Interviewer: What surface does this nanobody cover on its target, a GIY-YIG domain-containing protein from Legionellaceae?

The target sequence: MNNKDYWVYILLCENQSYYTGYTDNLERRYRSHLNGTGGCKYTRSFKPLSIAQCWKINNDKLLAMQLEREIKKLSRKQKMAIIAHPENLSIEPQVQPYPPISDLGI

The starting nanobody: QVQLQESGGGLVQAGGSLRLSCAASGSISRFFYMGWYRQAPGKEREFVAAITNGGITSYRDSVKGRFTISRDNAKNTVYLQMNSLKPEDTAVYYCAAAELRNGKLSRYWGQGTQVTVSS

Computed backbone of the complex, before any changes:
């Protein structure tokens, strides 16, 4: 039985926009955004400056995918609010906010 | 407040079938995600199956082909059809729902229903 974590994340990009994505490997995905590889069309045009916020989703790919879609529907102000208050998207232990960058060693 | 009520659990012989129901006290169209989790004694609660409000489904690998999740918006109910049951499927099964409203994620759980599969 595989117990696999997924990540939903928000990047702050060069054009001061927020990019939302999900992945099963946040470190690899962020490196792809930095390098412009792996189908990172948006972040090839507007390079990421940082991971503004991220959340770990325990063993539920569909929840991660759907949460990503719901976050994409949010306005800029609403995205800034969940970046500042990531606990608003926390449901222990299934969905946990993580500190950006420092947990990834990037 | 949202209430989720599971039913349909019980004792069944290996190879048998059960159908679980999760009735919501309100419209399930508000949930972008509904699903089933299970917990055996001494183990962590684990994902079993989920369905989106758009009808996209996902399953734990060990239940693919045996379990089918479905939803009936008119009855505000989500079902889990469990076929070819195995002793390893023995657990308390919990219905779960999620909504994102005003930037706040909420998760709702039912009380659980026991499924016991004898060998």
């Amino acid at each position: 039985m595989n117990n696999k974590d997924y990540w939903v994340y928000i990047l702050l990009c060069e054009n001061q926009s927020y990019y939302t994505g999900y992945t099963d490997n946040l470190e690899r995905r962020y490196r792809s955004h930095l390098n412009g590889t792996g189908g990172c069309k948006y972040t090839r045009s507007f390079k990421p400056l940082s991971i503004a916020q991220c959340w770990k989703i325990n063993n539920d790919k569909l929840l991660a995918m759907q949460l990503e879609r719901e976050i994409k529907k949010l306005s800029r102000k609403q995205k800034m609010a969940i970046i500042a208050h990531p606990e608003n998207l926390s449901i222990e232990p299934q969905v946990q906010p993580y500190p950006p960058i420092s947990d990834l060693g990037i | 407040q949202v209430q989720l009520q599971e039913s349909g659990g019980g004792l069944v012989q290996a190879g048998g079938s059960l159908r679980l129901s999760c009735a919501a006290s309100g419209s399930i169209s508000r949930f972008f995600y509904m699903g089933w989790y299970r917990q055996a004694p001494g183990k962590e609660r684990e994902f079993v199956a989920a369905i989106t409000n758009g009808g996209i489904t996902s399953y734990r690998d060990s239940v693919k082909g045996r379990f089918t999740i479905s939803r009936d918006n008119a009855k505000n109910t989500v079902y889990l059809q469990m076929n070819s049951l195995k002793p390893e499927d023995t657990a308390v099964y919990y219905c779960a729902a999620a909504e994102l409203r005003n930037g706040k994620l909420s998760r709702y759980w039912g009380q659980g229903t026991q499924v016991t599969v004898s060998s």

Designer: It covers a largely helical patch and neighboring loops, where hydrophobic side chains lie among acidic and polar ones. Every structure here is modelled, and every verdict on binding is a prediction drawn from those models rather than a measurement. Numbering runs sequentially along each chain, without an antibody scheme. The best design so far is the reference.

Interviewer: Y33F changes binder Tyr33 in CDR1, which hydrogen-bonds to target Asp60 and touches Leu62 and Leu63. Gain, loss, or wash?

Designer: A predicted loss, with no reliable pose. Phenylalanine lacks the hydroxyl, so the bond to Asp60 probably matters.

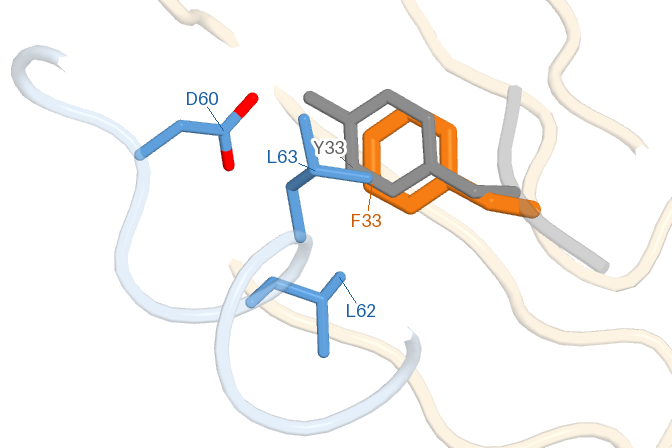
Y33F is shown with the old side chain in gray, the new one in orange, and target Asp60, Leu62 and Leu63 in blue. Each close-up shows one of several predicted models, with close polar atoms joined by dashes; the text follows the consensus of the predictions, so the two can differ.

Interviewer: Binder Ser58 in CDR2 rests against target Leu62, while Lys104 in CDR3 grazes target Asn88. Does S58I/K104H reduce affinity?

Designer: Yes, predicted affinity falls sharply. There is no dependable pose to explain why, and neither substitution can be blamed alone.

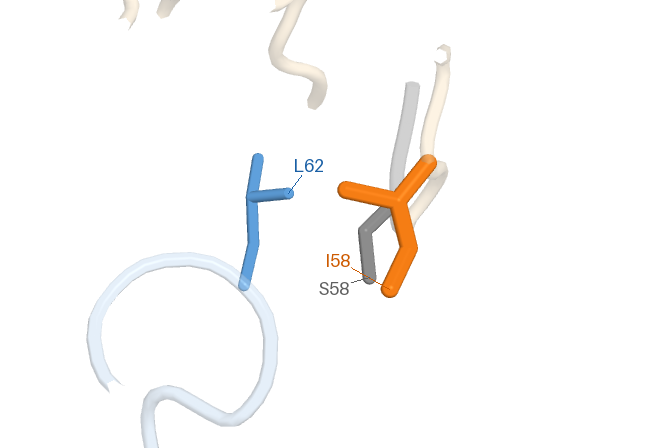
S58I is shown beside target Leu62.

Interviewer: Binder Thr52 in CDR2 touches target Leu62 and Gln66, while Ser106 in CDR3 has no steady contact. Does T52I/S106R reduce binding?

Designer: Yes, predicted binding drops, and the pose is uncertain. Isoleucine may be too bulky here, but the arginine could equally be responsible.

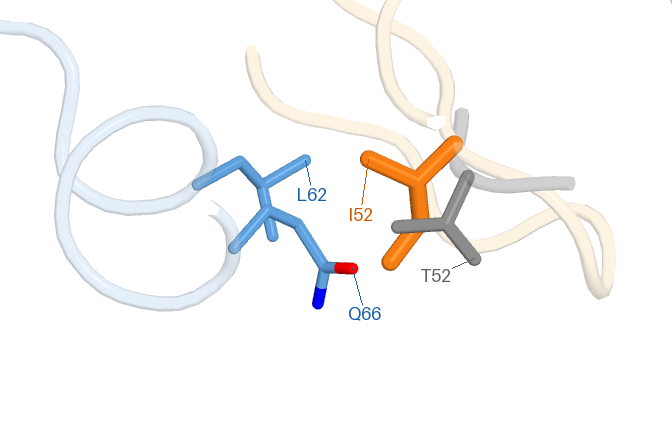
T52I is shown with target Leu62 and Gln66.

Interviewer: Y33F/I51P removes the hydroxyl that bonds to target Asp60 and replaces CDR2's Ile51, which has no steady target contact. How does it compare with the reference?

Designer: It is predicted to fall short. Binder Phe33 keeps only target Leu62, and binder Leu100 loses target Glu70. Y33F is already unfavorable alone, so the proline's share is unclear.

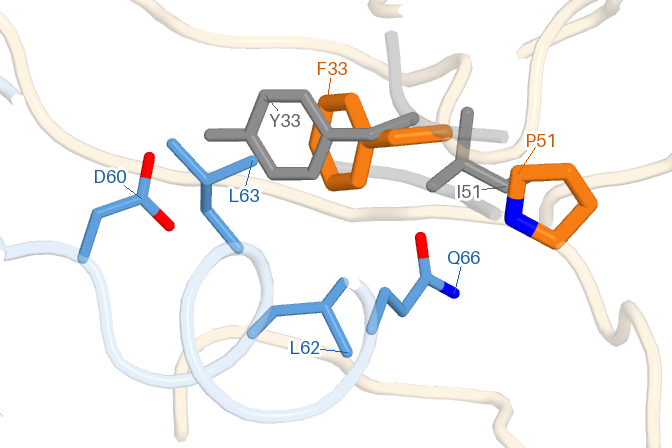
Y33F/I51P is shown with target Asp60, Leu62, Leu63 and Gln66.

Interviewer: Binder Phe32 in CDR1 lies against target Leu63, Gln66 and Glu70, and binder Ser58 against Leu62. Is binding preserved in F32R/S58E?

Designer: No, it is predicted to be greatly reduced, and no convincing pose emerges. Both substitutions bring charge to positions beside target leucines, which may be costly, though their effects cannot be separated.

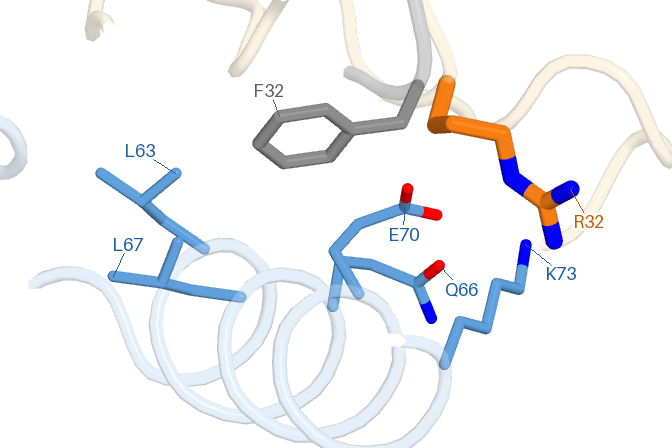
F32R, laid onto the earlier design's pose, is shown with target Leu63, Gln66, Leu67, Glu70 and Lys73.

Interviewer: In CDR3, Leu100 touches target Glu70 and Leu89. Binder Leu105 nestles among target Leu67, Leu89, Ile91 and Val95, with a backbone hydrogen bond to Asn88. Is L100K/L105Y a gain, loss, or wash?

Designer: A computed loss, without a settled pose. A charge and a larger polar ring may suit this hydrophobic area poorly, but either could account for the result.

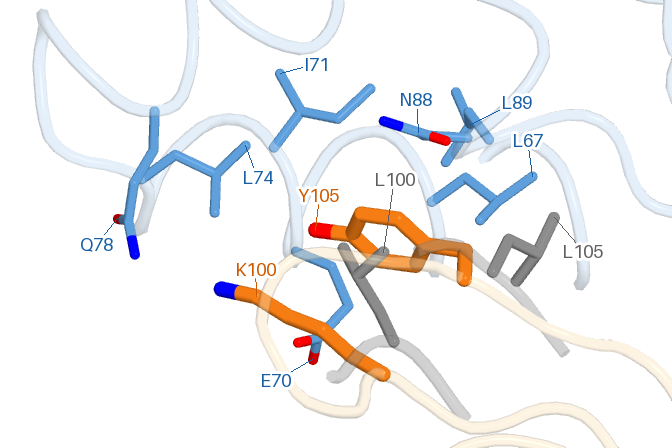
L100K/L105Y is shown with target residues including Leu67, Glu70, Asn88 and Leu89.

Interviewer: Binder Ser106 has no steady partner on the target. Does S106R alone reduce affinity?

Designer: Yes, modelled affinity seems to decrease. The pose is uncertain, and the contacts don't explain the loss. It also means that the T52I/S106R result cannot be pinned on isoleucine.

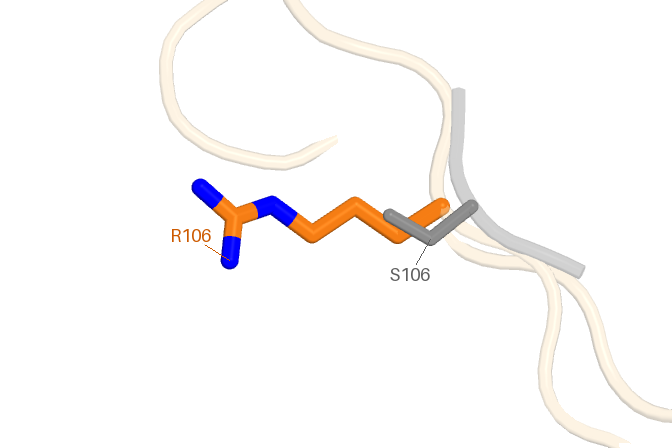
S106R is shown with no target residue close enough to be drawn.

Interviewer: L105Y alone replaces the binder leucine among target Leu67, Leu89, Ile91 and Val95. Does it reduce binding?

Designer: Yes, that is the prediction, again without a reliable pose. The cluster probably fits leucine better than a long, hydroxyl-tipped ring. The starting design remains the reference.

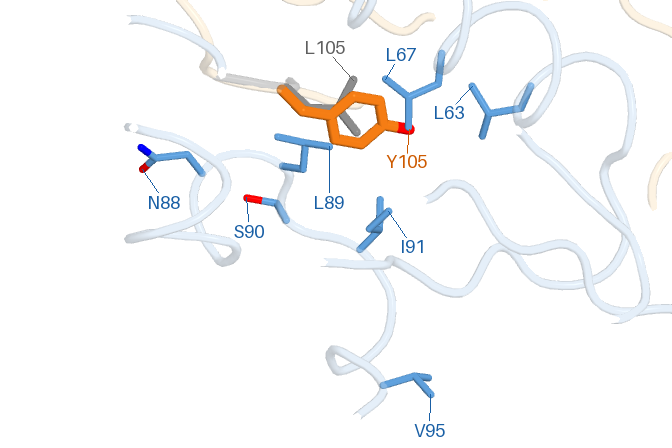
L105Y is shown with target residues including Leu67, Leu89, Ile91 and Val95.

Interviewer: Binder Thr52 meets target Leu62 and Gln66, and binder Leu100 meets Glu70 and Leu89. How does T52A/L100M compare with the reference?

Designer: It is predicted to outperform it by a wide margin, and both substitutions carry forward. Ala52 and Met100 keep the same partners, while target Leu62 gains contact with binder Ile56 and loses it with binder Tyr33. The smaller alanine may let CDR2 settle differently, though this trial alone cannot assign credit.

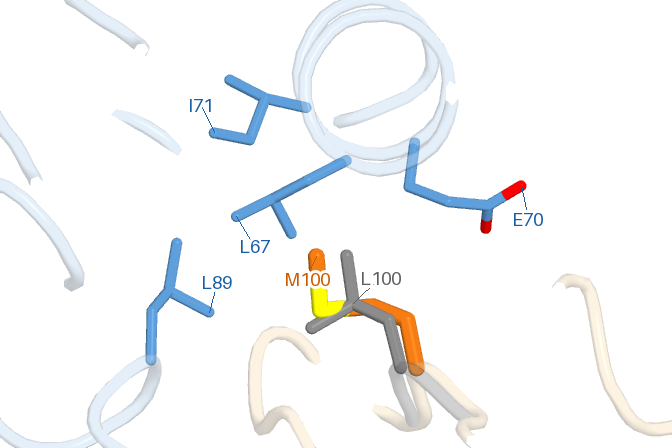
L100M is shown with target Leu67, Glu70, Ile71 and Leu89.

Interviewer: M100L restores leucine where binder Met100 touches target Glu70 and Leu89. Is binding preserved?

Designer: Yes, predicted binding is essentially preserved. Leucine touches target Glu70 and Leu74, and either hydrophobic side chain seems to serve. That points to T52A as the source of the preceding gain. The reference keeps Met100.

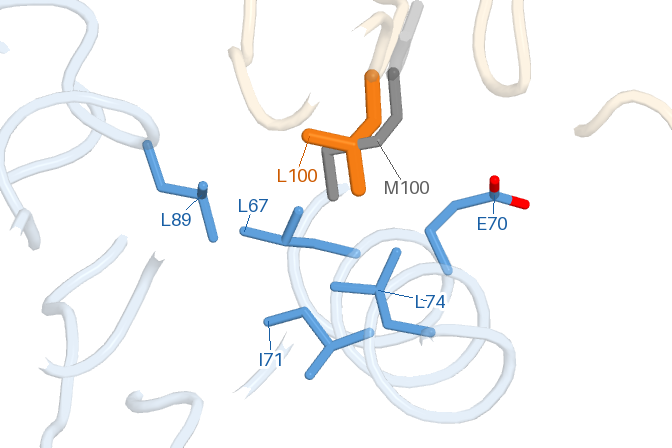
M100L is shown with target Leu67, Glu70, Ile71, Leu74 and Leu89.

Interviewer: Binder Gly103 in CDR3 only brushes target Leu74, Ile82, Asn88 and Leu89. A quick check on G103L: gain, loss, or wash?

Designer: A predicted gain, so it joins the reference. Leu103 sits against target Leu74, Gln78 and Ile82, probably burying hydrophobic surface that glycine leaves uncovered.

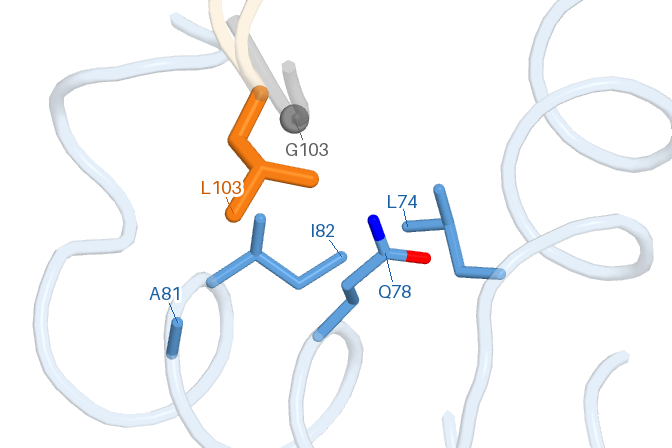
G103L is shown with target Leu74, Gln78, Ala81 and Ile82.

Interviewer: Binder Ala52 touches target Leu62 and Gln66, and binder Ser58 shares Leu62. Does A52V/S58D reduce affinity?

Designer: Yes, computed affinity seems to decrease. Both positions keep their partners, so the contacts offer no explanation. Valine's branching may crowd the site, or aspartate's charge may be unwelcome beside a leucine.

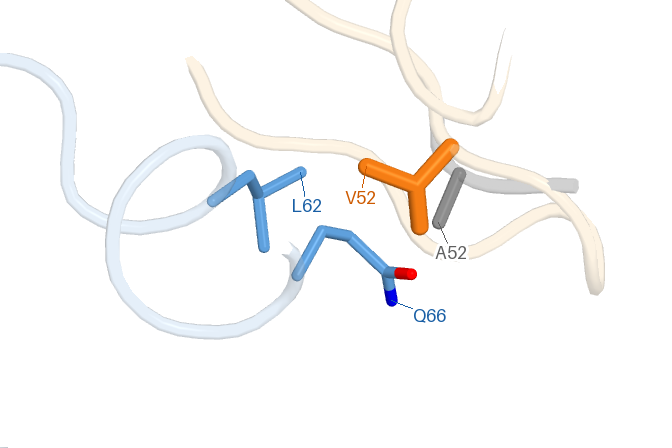
A52V is shown with target Leu62 and Gln66.

Interviewer: Binder Lys104 scarcely reaches target Asn88. Does K104R reduce binding?

Designer: No, predicted binding holds. Arginine lies against Asn88 and hydrogen-bonds to it, but that bond may merely replace one to water. The reference keeps lysine.

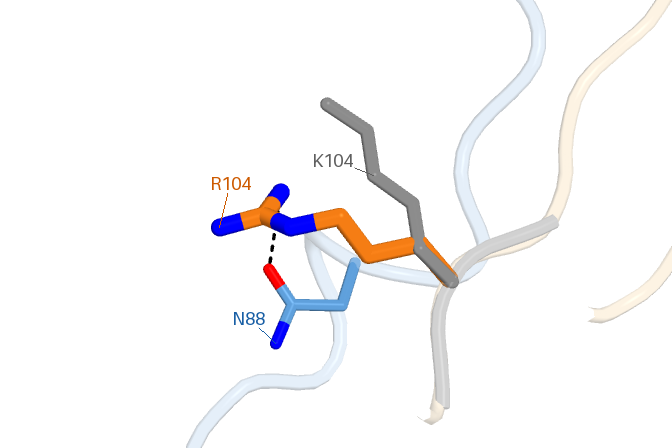
K104R is shown beside target Asn88.

Interviewer: With Leu103 in place, binder Met100 touches target Glu70, Ile71 and Leu89. How does M100L compare with this reference?

Designer: The predictions match closely. Leucine keeps Glu70 and Leu89 but not Ile71, while binder Phe32 picks up target Leu67. These shifts may offset each other, and Met100 stays.

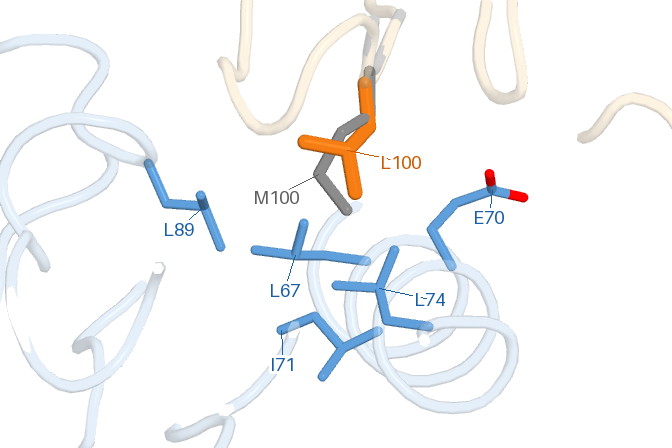
M100L is shown among target Leu67, Glu70, Ile71, Leu74 and Leu89.

Interviewer: In the reference, Arg107 of CDR3 touches target Ile91 and hydrogen-bonds to Gln94. Is binding preserved in R107M?

Designer: Predicted binding is preserved and improved, making this the reference. Met107 contacts target Leu63 and Ile91. Target Gln94 loses its hydrogen bonds to the arginine and to binder Tyr37, but gains contact with binder Trp109. The added hydrophobic packing probably outweighs those bonds.

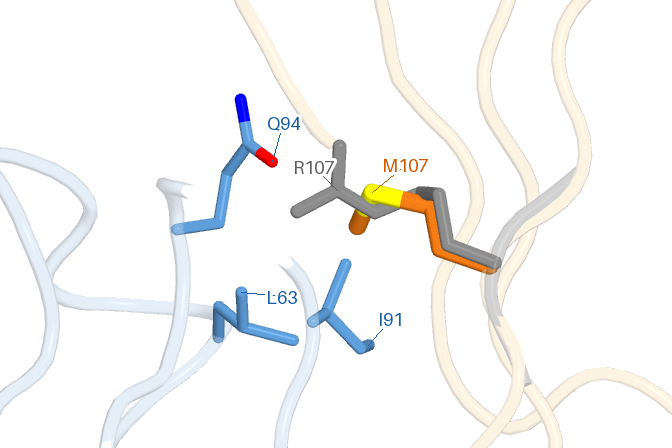
R107M is shown with target Leu63, Ile91 and Gln94.

Interviewer: A52S adds a hydroxyl where binder Ala52 meets target Leu62 and Gln66. Gain, loss, or wash?

Designer: A predicted wash, so alanine stays. Serine keeps both contacts. Since threonine fares worse than alanine and serine does not, size seems to matter more here than polarity.

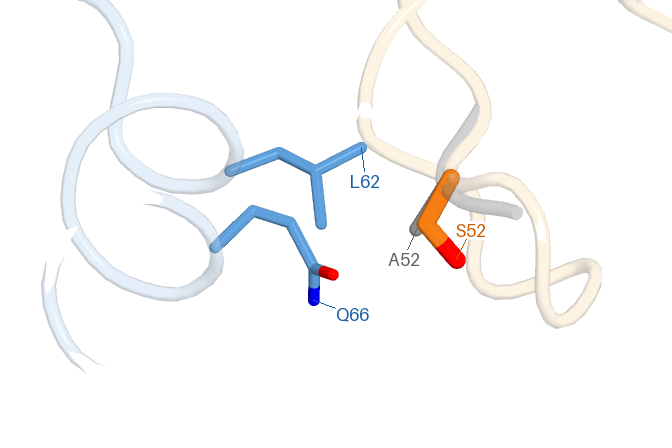
A52S is shown with target Leu62 and Gln66.

Interviewer: Which design ranks best overall?

Designer: The one carrying T52A/L100M/G103L/R107M. It is predicted to bind far better than the start, with a confidently modelled interface.

Its sequence: QVQLQESGGGLVQAGGSLRLSCAASGSISRFFYMGWYRQAPGKEREFVAAIANGGITSYRDSVKGRFTISRDNAKNTVYLQMNSLKPEDTAVYYCAAAEMRNLKLSMYWGQGTQVTVSS

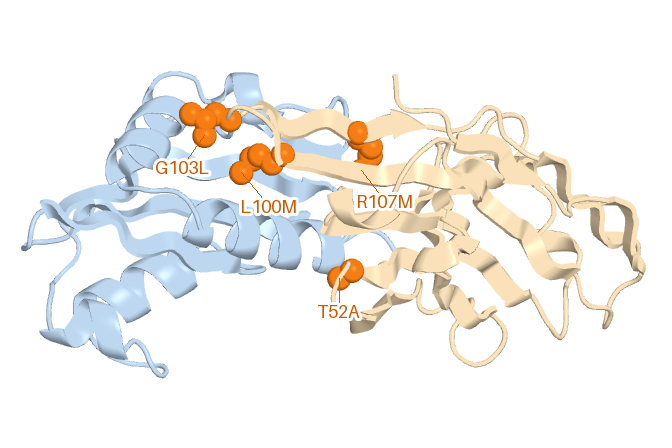
The final complex is shown with the target in pale blue, the binder in pale orange, and side chains that differ from the start as orange spheres.

Interviewer: What does this target want from a binder?

Designer: The predictions favor a hydrophobic face on CDR3. That means leucine at 105 among target Leu67, Leu89, Ile91 and Val95, leucine at 103 against Leu74 and Ile82, and methionine at 107 against Leu63 and Ile91. Methionine or leucine serves at 100.

In CDR1, they favor keeping Tyr33, whose hydroxyl can bond to target Asp60, and probably Phe32. In CDR2, they favor a small residue at 52, alanine or serine, beside target Leu62 and Gln66.

They disfavor phenylalanine at binder position 33, tyrosine at 105 and arginine at 106. Arginine at 32 and bulky or acidic residues at 58 also look risky, though that evidence comes only from paired substitutions. An added hydrogen bond from binder position 104 brings no predicted benefit, whereas covering the target's leucines and isoleucines with nonpolar side chains that fit appears to help.